The target is an integrase from the Rhizobium/Agrobacterium group.

Target sequence: MSRLAKLEKAWVKASAEERLLFLKRVATQDVDLWSAIDPDRQQLIADGRYLLPSTVTRIERIMAKRSIRPDEVTAEIGFPGEGKTLIRALAKGASLRLAMVKALDAWLKRQALRGS

Starting minibinder: PSEKEDELIMAKRMKKFLLEEIDRAIEMFKSMGIDTSDLEKLKKKVEKMPPEFDLIPKHSKERSQIIAKGLAEAAQ

Predicted structure:
């Protein structure tokens, strides 16, 4: 029996209260997964050229979790050599080119689908 | 502000995030009945380290290795 089938079986048997507690726990502990499955949660990651504070936190958490540096992030998004530019944006809110903001948005969506 | 100052700002925040990720792994191992001693030792090591940019990836890799080992043993 697959792990997915076991989860579905447990969900069907669970009470409404157990389901609610489970969803609250998932939403708290796996924010990236939750964001990936909620299509109504269309959020801009930036105000124009400036990353939102929540976006900075998301990127830094991913770097810490994946053991990667800012120059590895910029290489993954197609901007190799731009690590210092990303550092300034994360550390002190410096502006980014709009193409880089768009590439970071796509990258963040890909990271959410990778799971933990 | 210098490049080193920007790196220090990020290192302090990333150290906090790494400690949070270690705590999540400890909670997960407890819920699965897996021994947490290696993760707890790592947590103490990270708590005492200075917020240096190069140390974060090293200890994050160590966290990942401990997790992978514990999960593999539990899946036997």
């Amino acid at each position: 029996m697959s792990r997915l089938a076991k989860l579905e079986k447990a969900w069907v048997k669970a009470s409404a209260e157990e389901r609610l507690l489970f969803l609250k726990r998932v939403a708290t502990q796996d924010v990236d997964l939750w964001s990936a499955i909620d299509p109504d949660r269309q959020q801009l990651i930036a105000d124009g050229r400036y990353l939102l504070p929540s976006t900075v936190t998301r990127i830094e958490r991913i770097m810490a979790k994946r053991s990667i540096r800012p120059d590895e992030v910029t290489a993954e998004i197609g901007f190799p050599g731009e690590g210092k530019t990303l550092i300034r944006a994360l550390a002190k809110g410096a502006s980014l080119r709009l193409a880089m903001v768009k590439a970071l948005d796509a990258w963040l969506k890909r990271q959410a689908l990778r799971g933990s | 502000p210098s490049e080193k100052e920007d790196e220090l700002i990020m290192a302090k925040r990333m150290k906090k995030f790494l400690l949070e990720e270690i705590d999540r792994a400890i909670e997960m191992f407890k819920s699965m009945g897996i021994d947490t001693s290696d993760l707890e030792k790592l947590k103490k090591k990270v708590e005492k380290m200075p917020p240096e940019f190069d140390l974060i990836p090293k200890h994050s890799k160590e966290r990942s290795q401990i997790i992978a080992k514990g999960l593999a043993e539990a899946a036997q």

Every structure and effect described here is a computed prediction, not a measurement.

## Arginine 13

The first swap is R13→Q, in helix 1 of the binder. R13 forms a salt bridge with the target's E60 and a hydrogen bond to the backbone of its L90. In prediction, the variant looks like a large step backward. It finds no reliable docking position, perhaps because a shorter, neutral side chain cannot hold this arrangement together. The starting design remains the template, the best design so far, on which each variant is built.

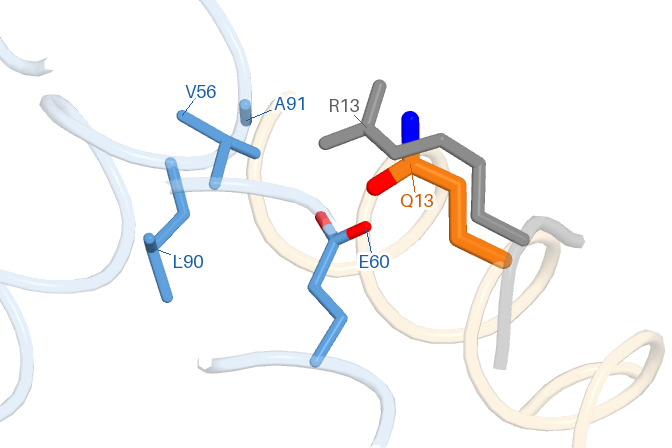
R13→Q near the target's E60 and L90, with the old side chain gray, the new one orange and target residues blue. Here and below, any dashes link polar atoms that lie close in one sampled model; the text goes by what most predictions agree on, which may be fewer bonds.

## Serine 60

S60→E alters a serine in binder helix 3 that hydrogen-bonds to the target's S67 and to the backbone of its A64 and K65. The computed verdict is strongly detrimental, and the placement of the binder becomes uncertain. Glutamate is longer and cannot donate hydrogen bonds when charged, so it probably fits poorly against this stretch of backbone.

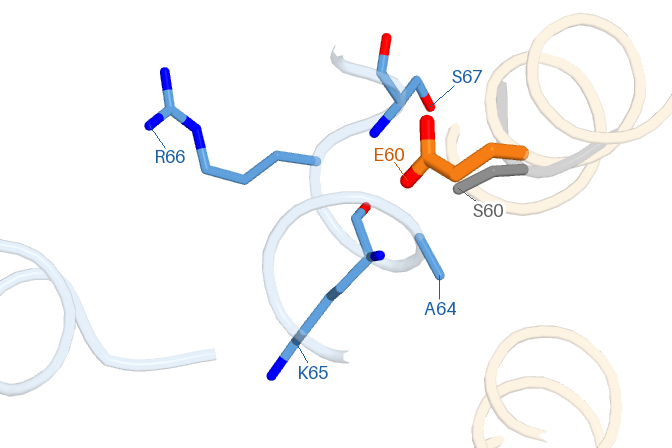
S60→E, laid onto the earlier design's pose, beside target residues A64 to S67.

## Proline 1

P1→W changes the binder's first residue, which has no lasting contact with the target. The result is predicted to be a looser binder than the template. Tryptophan makes no lasting contact either, so the contacts do not explain the loss.

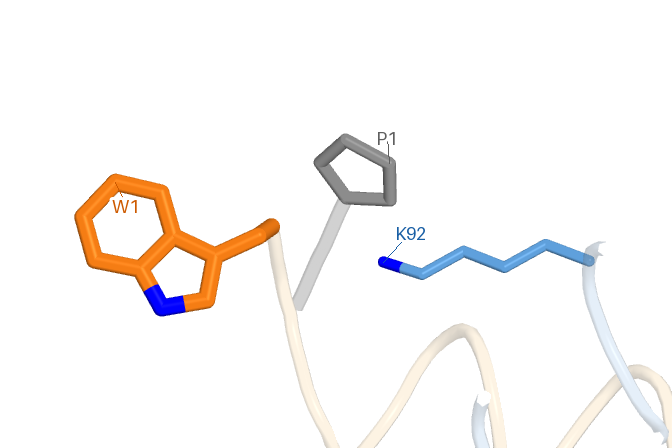
P1→W with the target's K92.

## Arginine 63

R63→W replaces a helix 3 arginine that hydrogen-bonds to the backbone of the target's K65. When the swap is introduced, predicted binding is weakened, and no dependable pose emerges. A rigid, bulky ring may be harder to accommodate at this polar edge than a flexible chain.

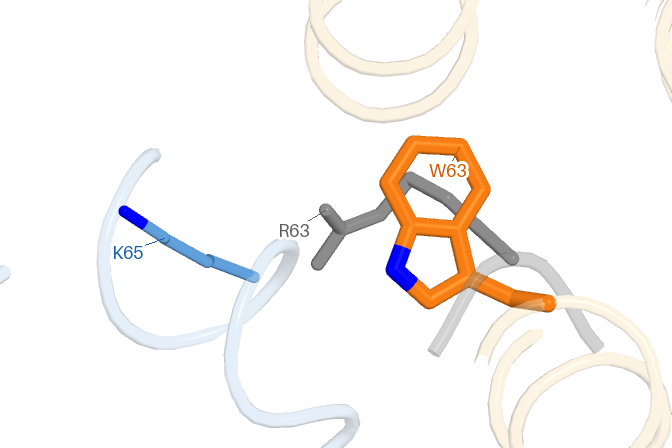
R63→W beside the target's K65.

## Proline 57

P57→T acts on a helix 3 proline that rests against the target's S67. Modelled binding after the swap is better than that of the template. Threonine keeps that contact, while in helix 1 the binder's E7 now meets the target's I87, and its M10 the target's M63. Removing proline restores a backbone NH and may let the binder settle more closely. This variant becomes the template.

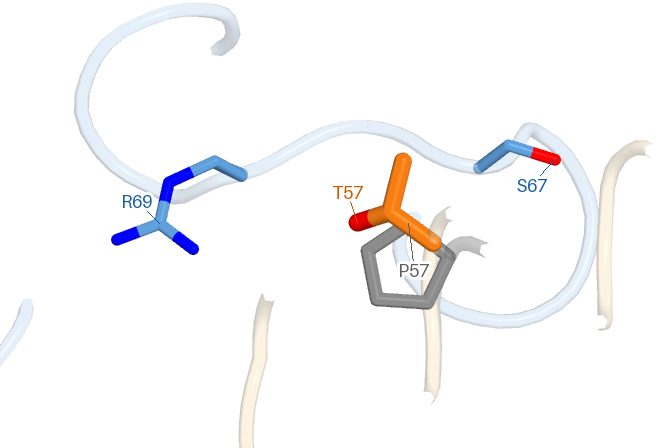
P57→T near the target's S67 and R69.

## Positions 6, 13 and 60

D6→N/R13→Q/S60→N puts three amides into the binder. D6 pairs with the target's K92 and lies against its A91, R13 pairs with its E60, and S60 hydrogen-bonds to its A64 and S67. With these swaps, predicted binding comes out far weaker than for the template. The model offers no trustworthy pose. Two salt bridges are removed as a small residue is enlarged, and the effects cannot be separated.

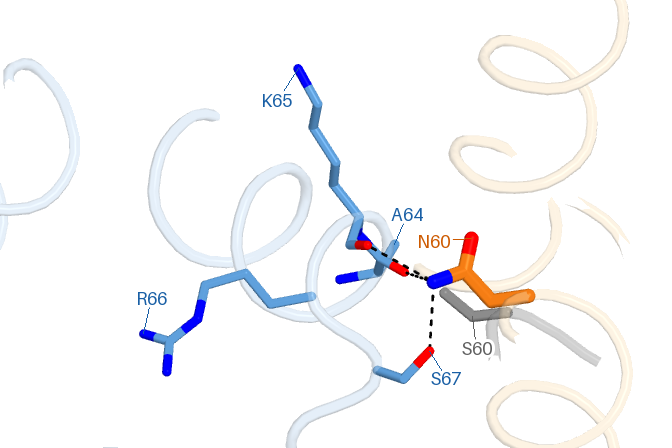
S60→N beside target residues A64 to S67.

## Positions 54, 57 and 63

D54→E/T57→Y/R63→E reworks helix 3, where D54 pairs with the target's R69, T57 touches its S67 and R63 bonds to the backbone of its K65. As modelled, this looks like a major setback, with no well-defined complex. A longer acid, a large ring and a reversed charge could each disturb the fit along the target's loop.

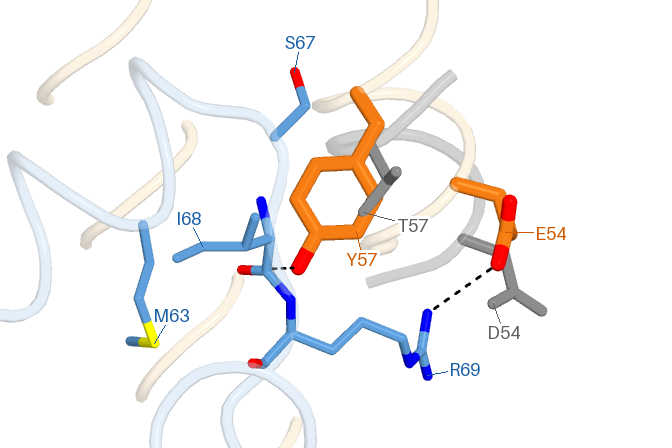
T57→Y and D54→E near the target's M63, S67, I68 and R69.

## Positions 6, 9 and 53

D6→M/I9→F/F53→W enlarges three binder side chains. D6 and I9 lie against the target's A91, D6 also pairs with its K92, and F53 rests on its R69 and P70. The prediction is that the change is highly detrimental. The binder has no convincing placement. Added hydrophobic bulk helps only where there is room for it, and crowding or the lost charge pair may be responsible.

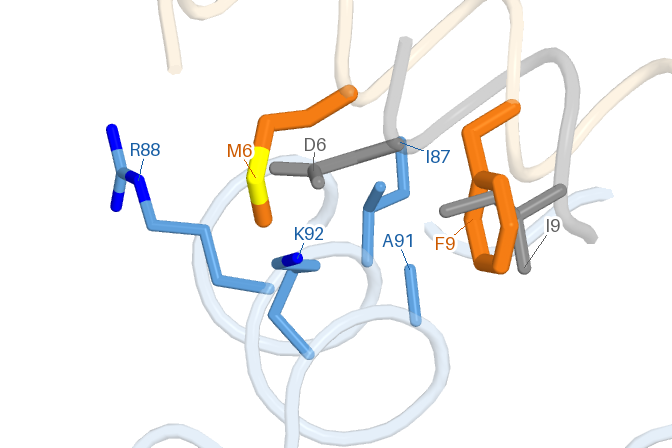
D6→M and I9→F near the target's I87, R88, A91 and K92.

## Positions 18, 21 and 61

In L18→Y/E21→K/K61→R, the binder's L18 only grazes the target's A64, E21 lies against its K65, and K61 touches its S67 and bonds to it through the backbone. The variant is expected to bind much more loosely than the template, and its pose is unresolved. A lysine facing the target's K65 could be repelled, and tyrosine could crowd the site, but neither is tested alone.

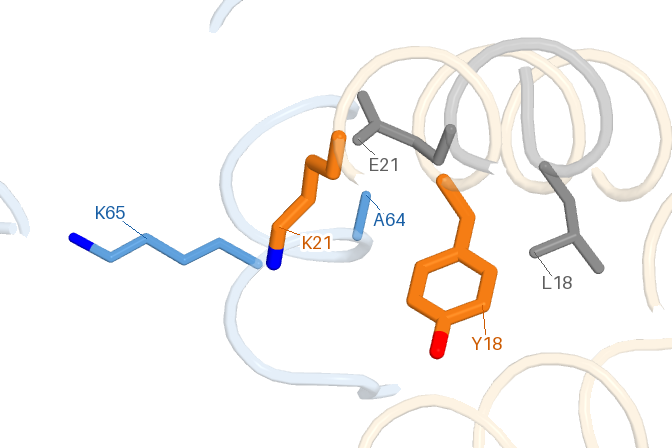
E21→K and L18→Y near the target's A64 and K65.

## Positions 6, 10 and 54

D6→K/M10→I/D54→G changes the binder's partners for the target's K92 and R69, together with M10, which nestles among the target's M63, I87, L90 and A91. When these swaps enter the template, computed binding is greatly weakened. No pose can be assigned with confidence. Both charge pairs are removed, and branched isoleucine may lack methionine's reach into the hydrophobic patch; any of these could contribute.

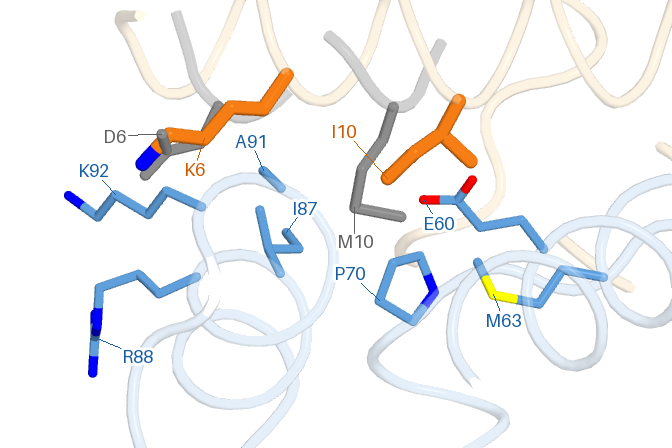
M10→I and D6→K, laid onto the earlier design's pose, near the target's M63, I87, A91 and K92.

## Positions 13, 21 and 57

R13→H/E21→Y/T57→Y places rings at binder positions that touch the target's E60, K65 and S67, respectively. Predicted binding afterward is far worse than that of the template. Yet H13 hydrogen-bonds to the target's E60, Y21 lies on its R61 and K65, and Y57 spreads across its S67, I68 and R69. Position 13 loses both its salt bridge and its bond to the target's L90, which may matter. Broader contact evidently need not mean a better fit.

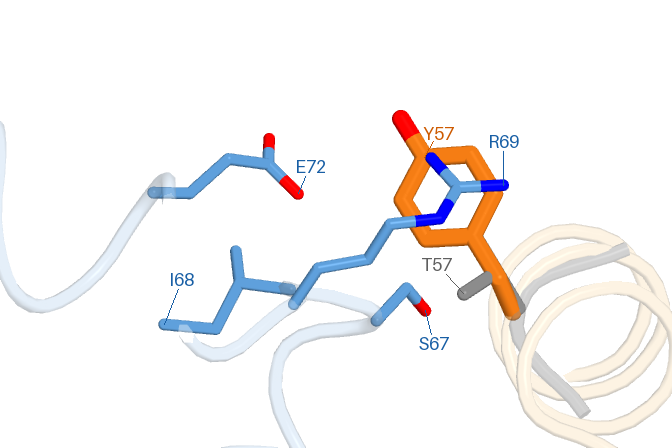
T57→Y near the target's S67, I68, R69 and E72.

## Glutamate 62

E62→K reverses the charge of a helix 3 residue that makes no persistent contact with the target. With this swap, modelled binding comes out about equal to the template's. Lysine also stays clear of the target, which probably explains the indifference. The template keeps E62.

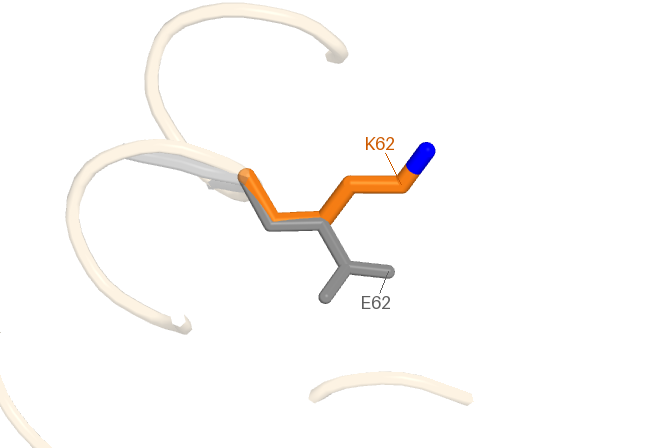
E62→K, with no target residue close enough to be drawn.

## Serine 60, alone

S60→N is now made by itself, at the binder serine that hydrogen-bonds to the target's S67 and the backbone of its A64. In the model, it looks like a step backward. Asparagine keeps those bonds and adds one to the backbone of the target's K65, and the binder's M10 reaches the target's P70. However, the binder's K61 loses its hold on the target's S67. As with glutamate, the likely difficulty is size: a larger residue here seems to displace its neighbour.

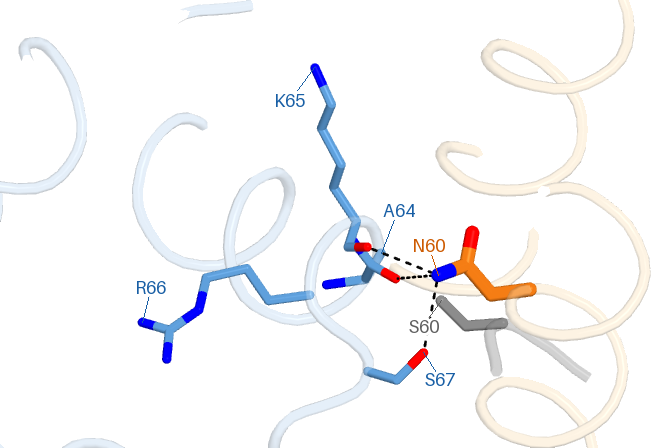
S60→N beside the target's A64, K65, R66 and S67.

## Lysine 61

K61→R exchanges one basic residue for another where the binder leans on the target's S67 and bonds to it through its own backbone. The computed verdict is inconsequential. Arginine loses the packing but keeps the bond, which needs no particular side chain, and the binder's S60 gains a bond to the backbone of the target's K65. These small changes may offset each other, and the template keeps K61.

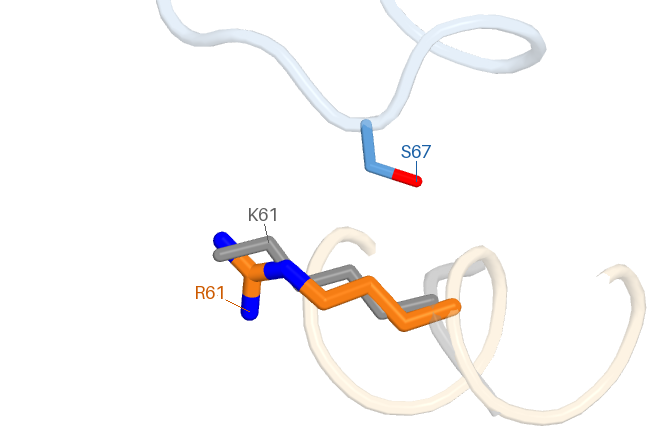
K61→R beside the target's S67.

## Glutamate 20

E20→L replaces a helix 1 acid that forms a salt bridge with the target's R61. The outcome is a looser predicted binder than the template. Leucine makes no stable contact. The binder's E21 takes over the salt bridge and its M10 reaches the target's P70, but its M14 slips off the target's A64. Leucine seems to offer nothing at this charged edge, and the rearrangement apparently fails to compensate.

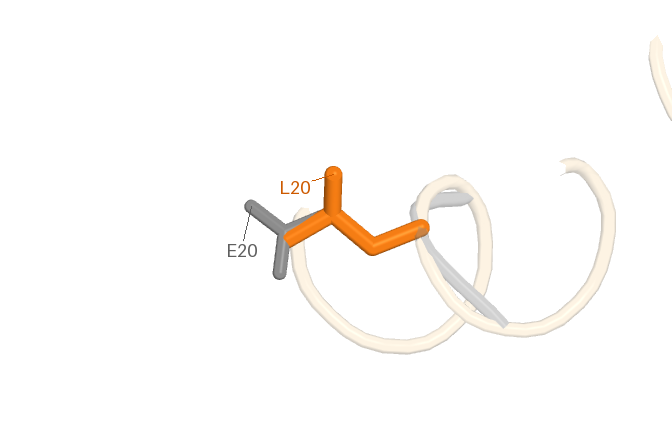
E20→L, with the old binder laid onto the new pose and no target residue close enough to be drawn.

## Phenylalanine 17

F17→L trims a helix 1 ring that lies across the target's T57, E60 and R61. When it is introduced, predicted binding is improved. Leucine touches only E60 and R61 of the target, but the binder's E21 now packs and pairs with that R61, and its S60 bonds to the backbone of the target's K65. A smaller side chain may leave room for these polar contacts. This variant becomes the template.

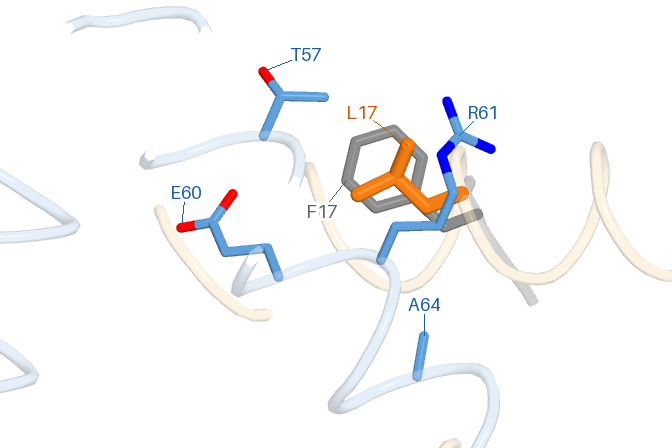
F17→L near the target's T57, E60, R61 and A64.

## Positions 6, 13 and 17

D6→N/R13→Q/L17→N sets three amides along helix 1. D6 pairs with the target's K92, R13 bonds to its E60 and L90, and L17 rests on its E60 and R61. Computed binding after the swaps is better than that of the template, and all three are kept.

The pose shifts. Q13 and N17 both hydrogen-bond to the target's E60, and Q13 retains the bond to the backbone of its L90. N6 and the binder's I9 lie against the target's K92, while the binder's F53 gains contact with the target's S67 and I68. The salt bridges from binder positions 6, 13 and 20 disappear, as do the bonds from its S60 to the target's backbone.

R13→Q fares badly in both earlier variants that carry it, one of which also has D6→N. Plausibly, two amides together satisfy the target's E60 where one cannot, although no variant isolates the effect of N17.

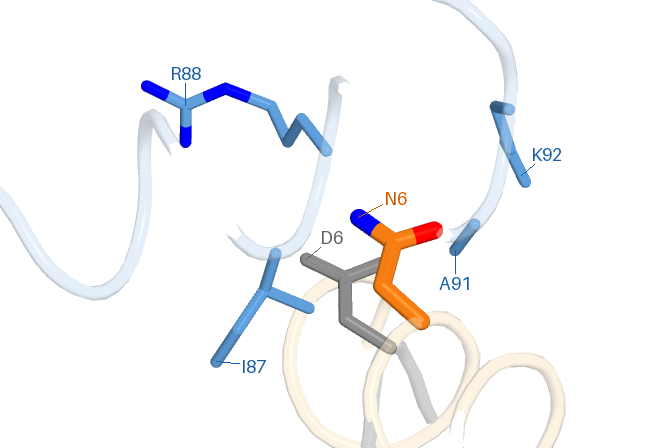
D6→N, with the old binder laid onto the new pose, near the target's I87, R88, A91 and K92.

## What the target favors

The best design overall carries D6→N/R13→Q/F17→N/P57→T. It is predicted to bind far better than the starting design, with a confidently modelled interface.

Final sequence: PSEKENELIMAKQMKKNLLEEIDRAIEMFKSMGIDTSDLEKLKKKVEKMPPEFDLITKHSKERSQIIAKGLAEAAQ

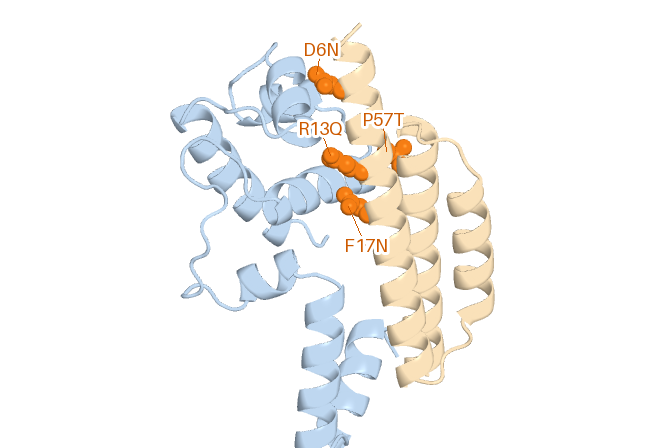
The final complex, with the target pale blue, the binder pale orange and side chains that differ from the start as orange spheres.

In helix 1, the predictions favor hydrogen-bond donors facing the target's E60 and the backbone of its L90: arginine at binder position 13, or glutamine there in company with N6 and N17. At position 17, leucine is preferred to phenylalanine. The nonpolar contacts come from I9 on the target's A91 and K92, M10 on its P70 and L90, and M14 on its M63 and A64, though none of these is varied alone. An acid at position 20 or 21 pairs with the target's R61.

In helix 3, the predictions favor threonine over proline at position 57 and a small serine at 60, both close to the target's A64. F53 covers the target's loop from S67 to R69, and D54 pairs with that R69. Position 61 accepts either lysine or arginine, and 62 either charge.

They disfavor larger residues at 60, leucine at 20, tryptophan at 1 or 63, and glutamine at 13 as a lone swap. Every combination that adds large rings also fares poorly. On the whole, the modelled target prefers modest side chains with well-placed polar groups to added bulk.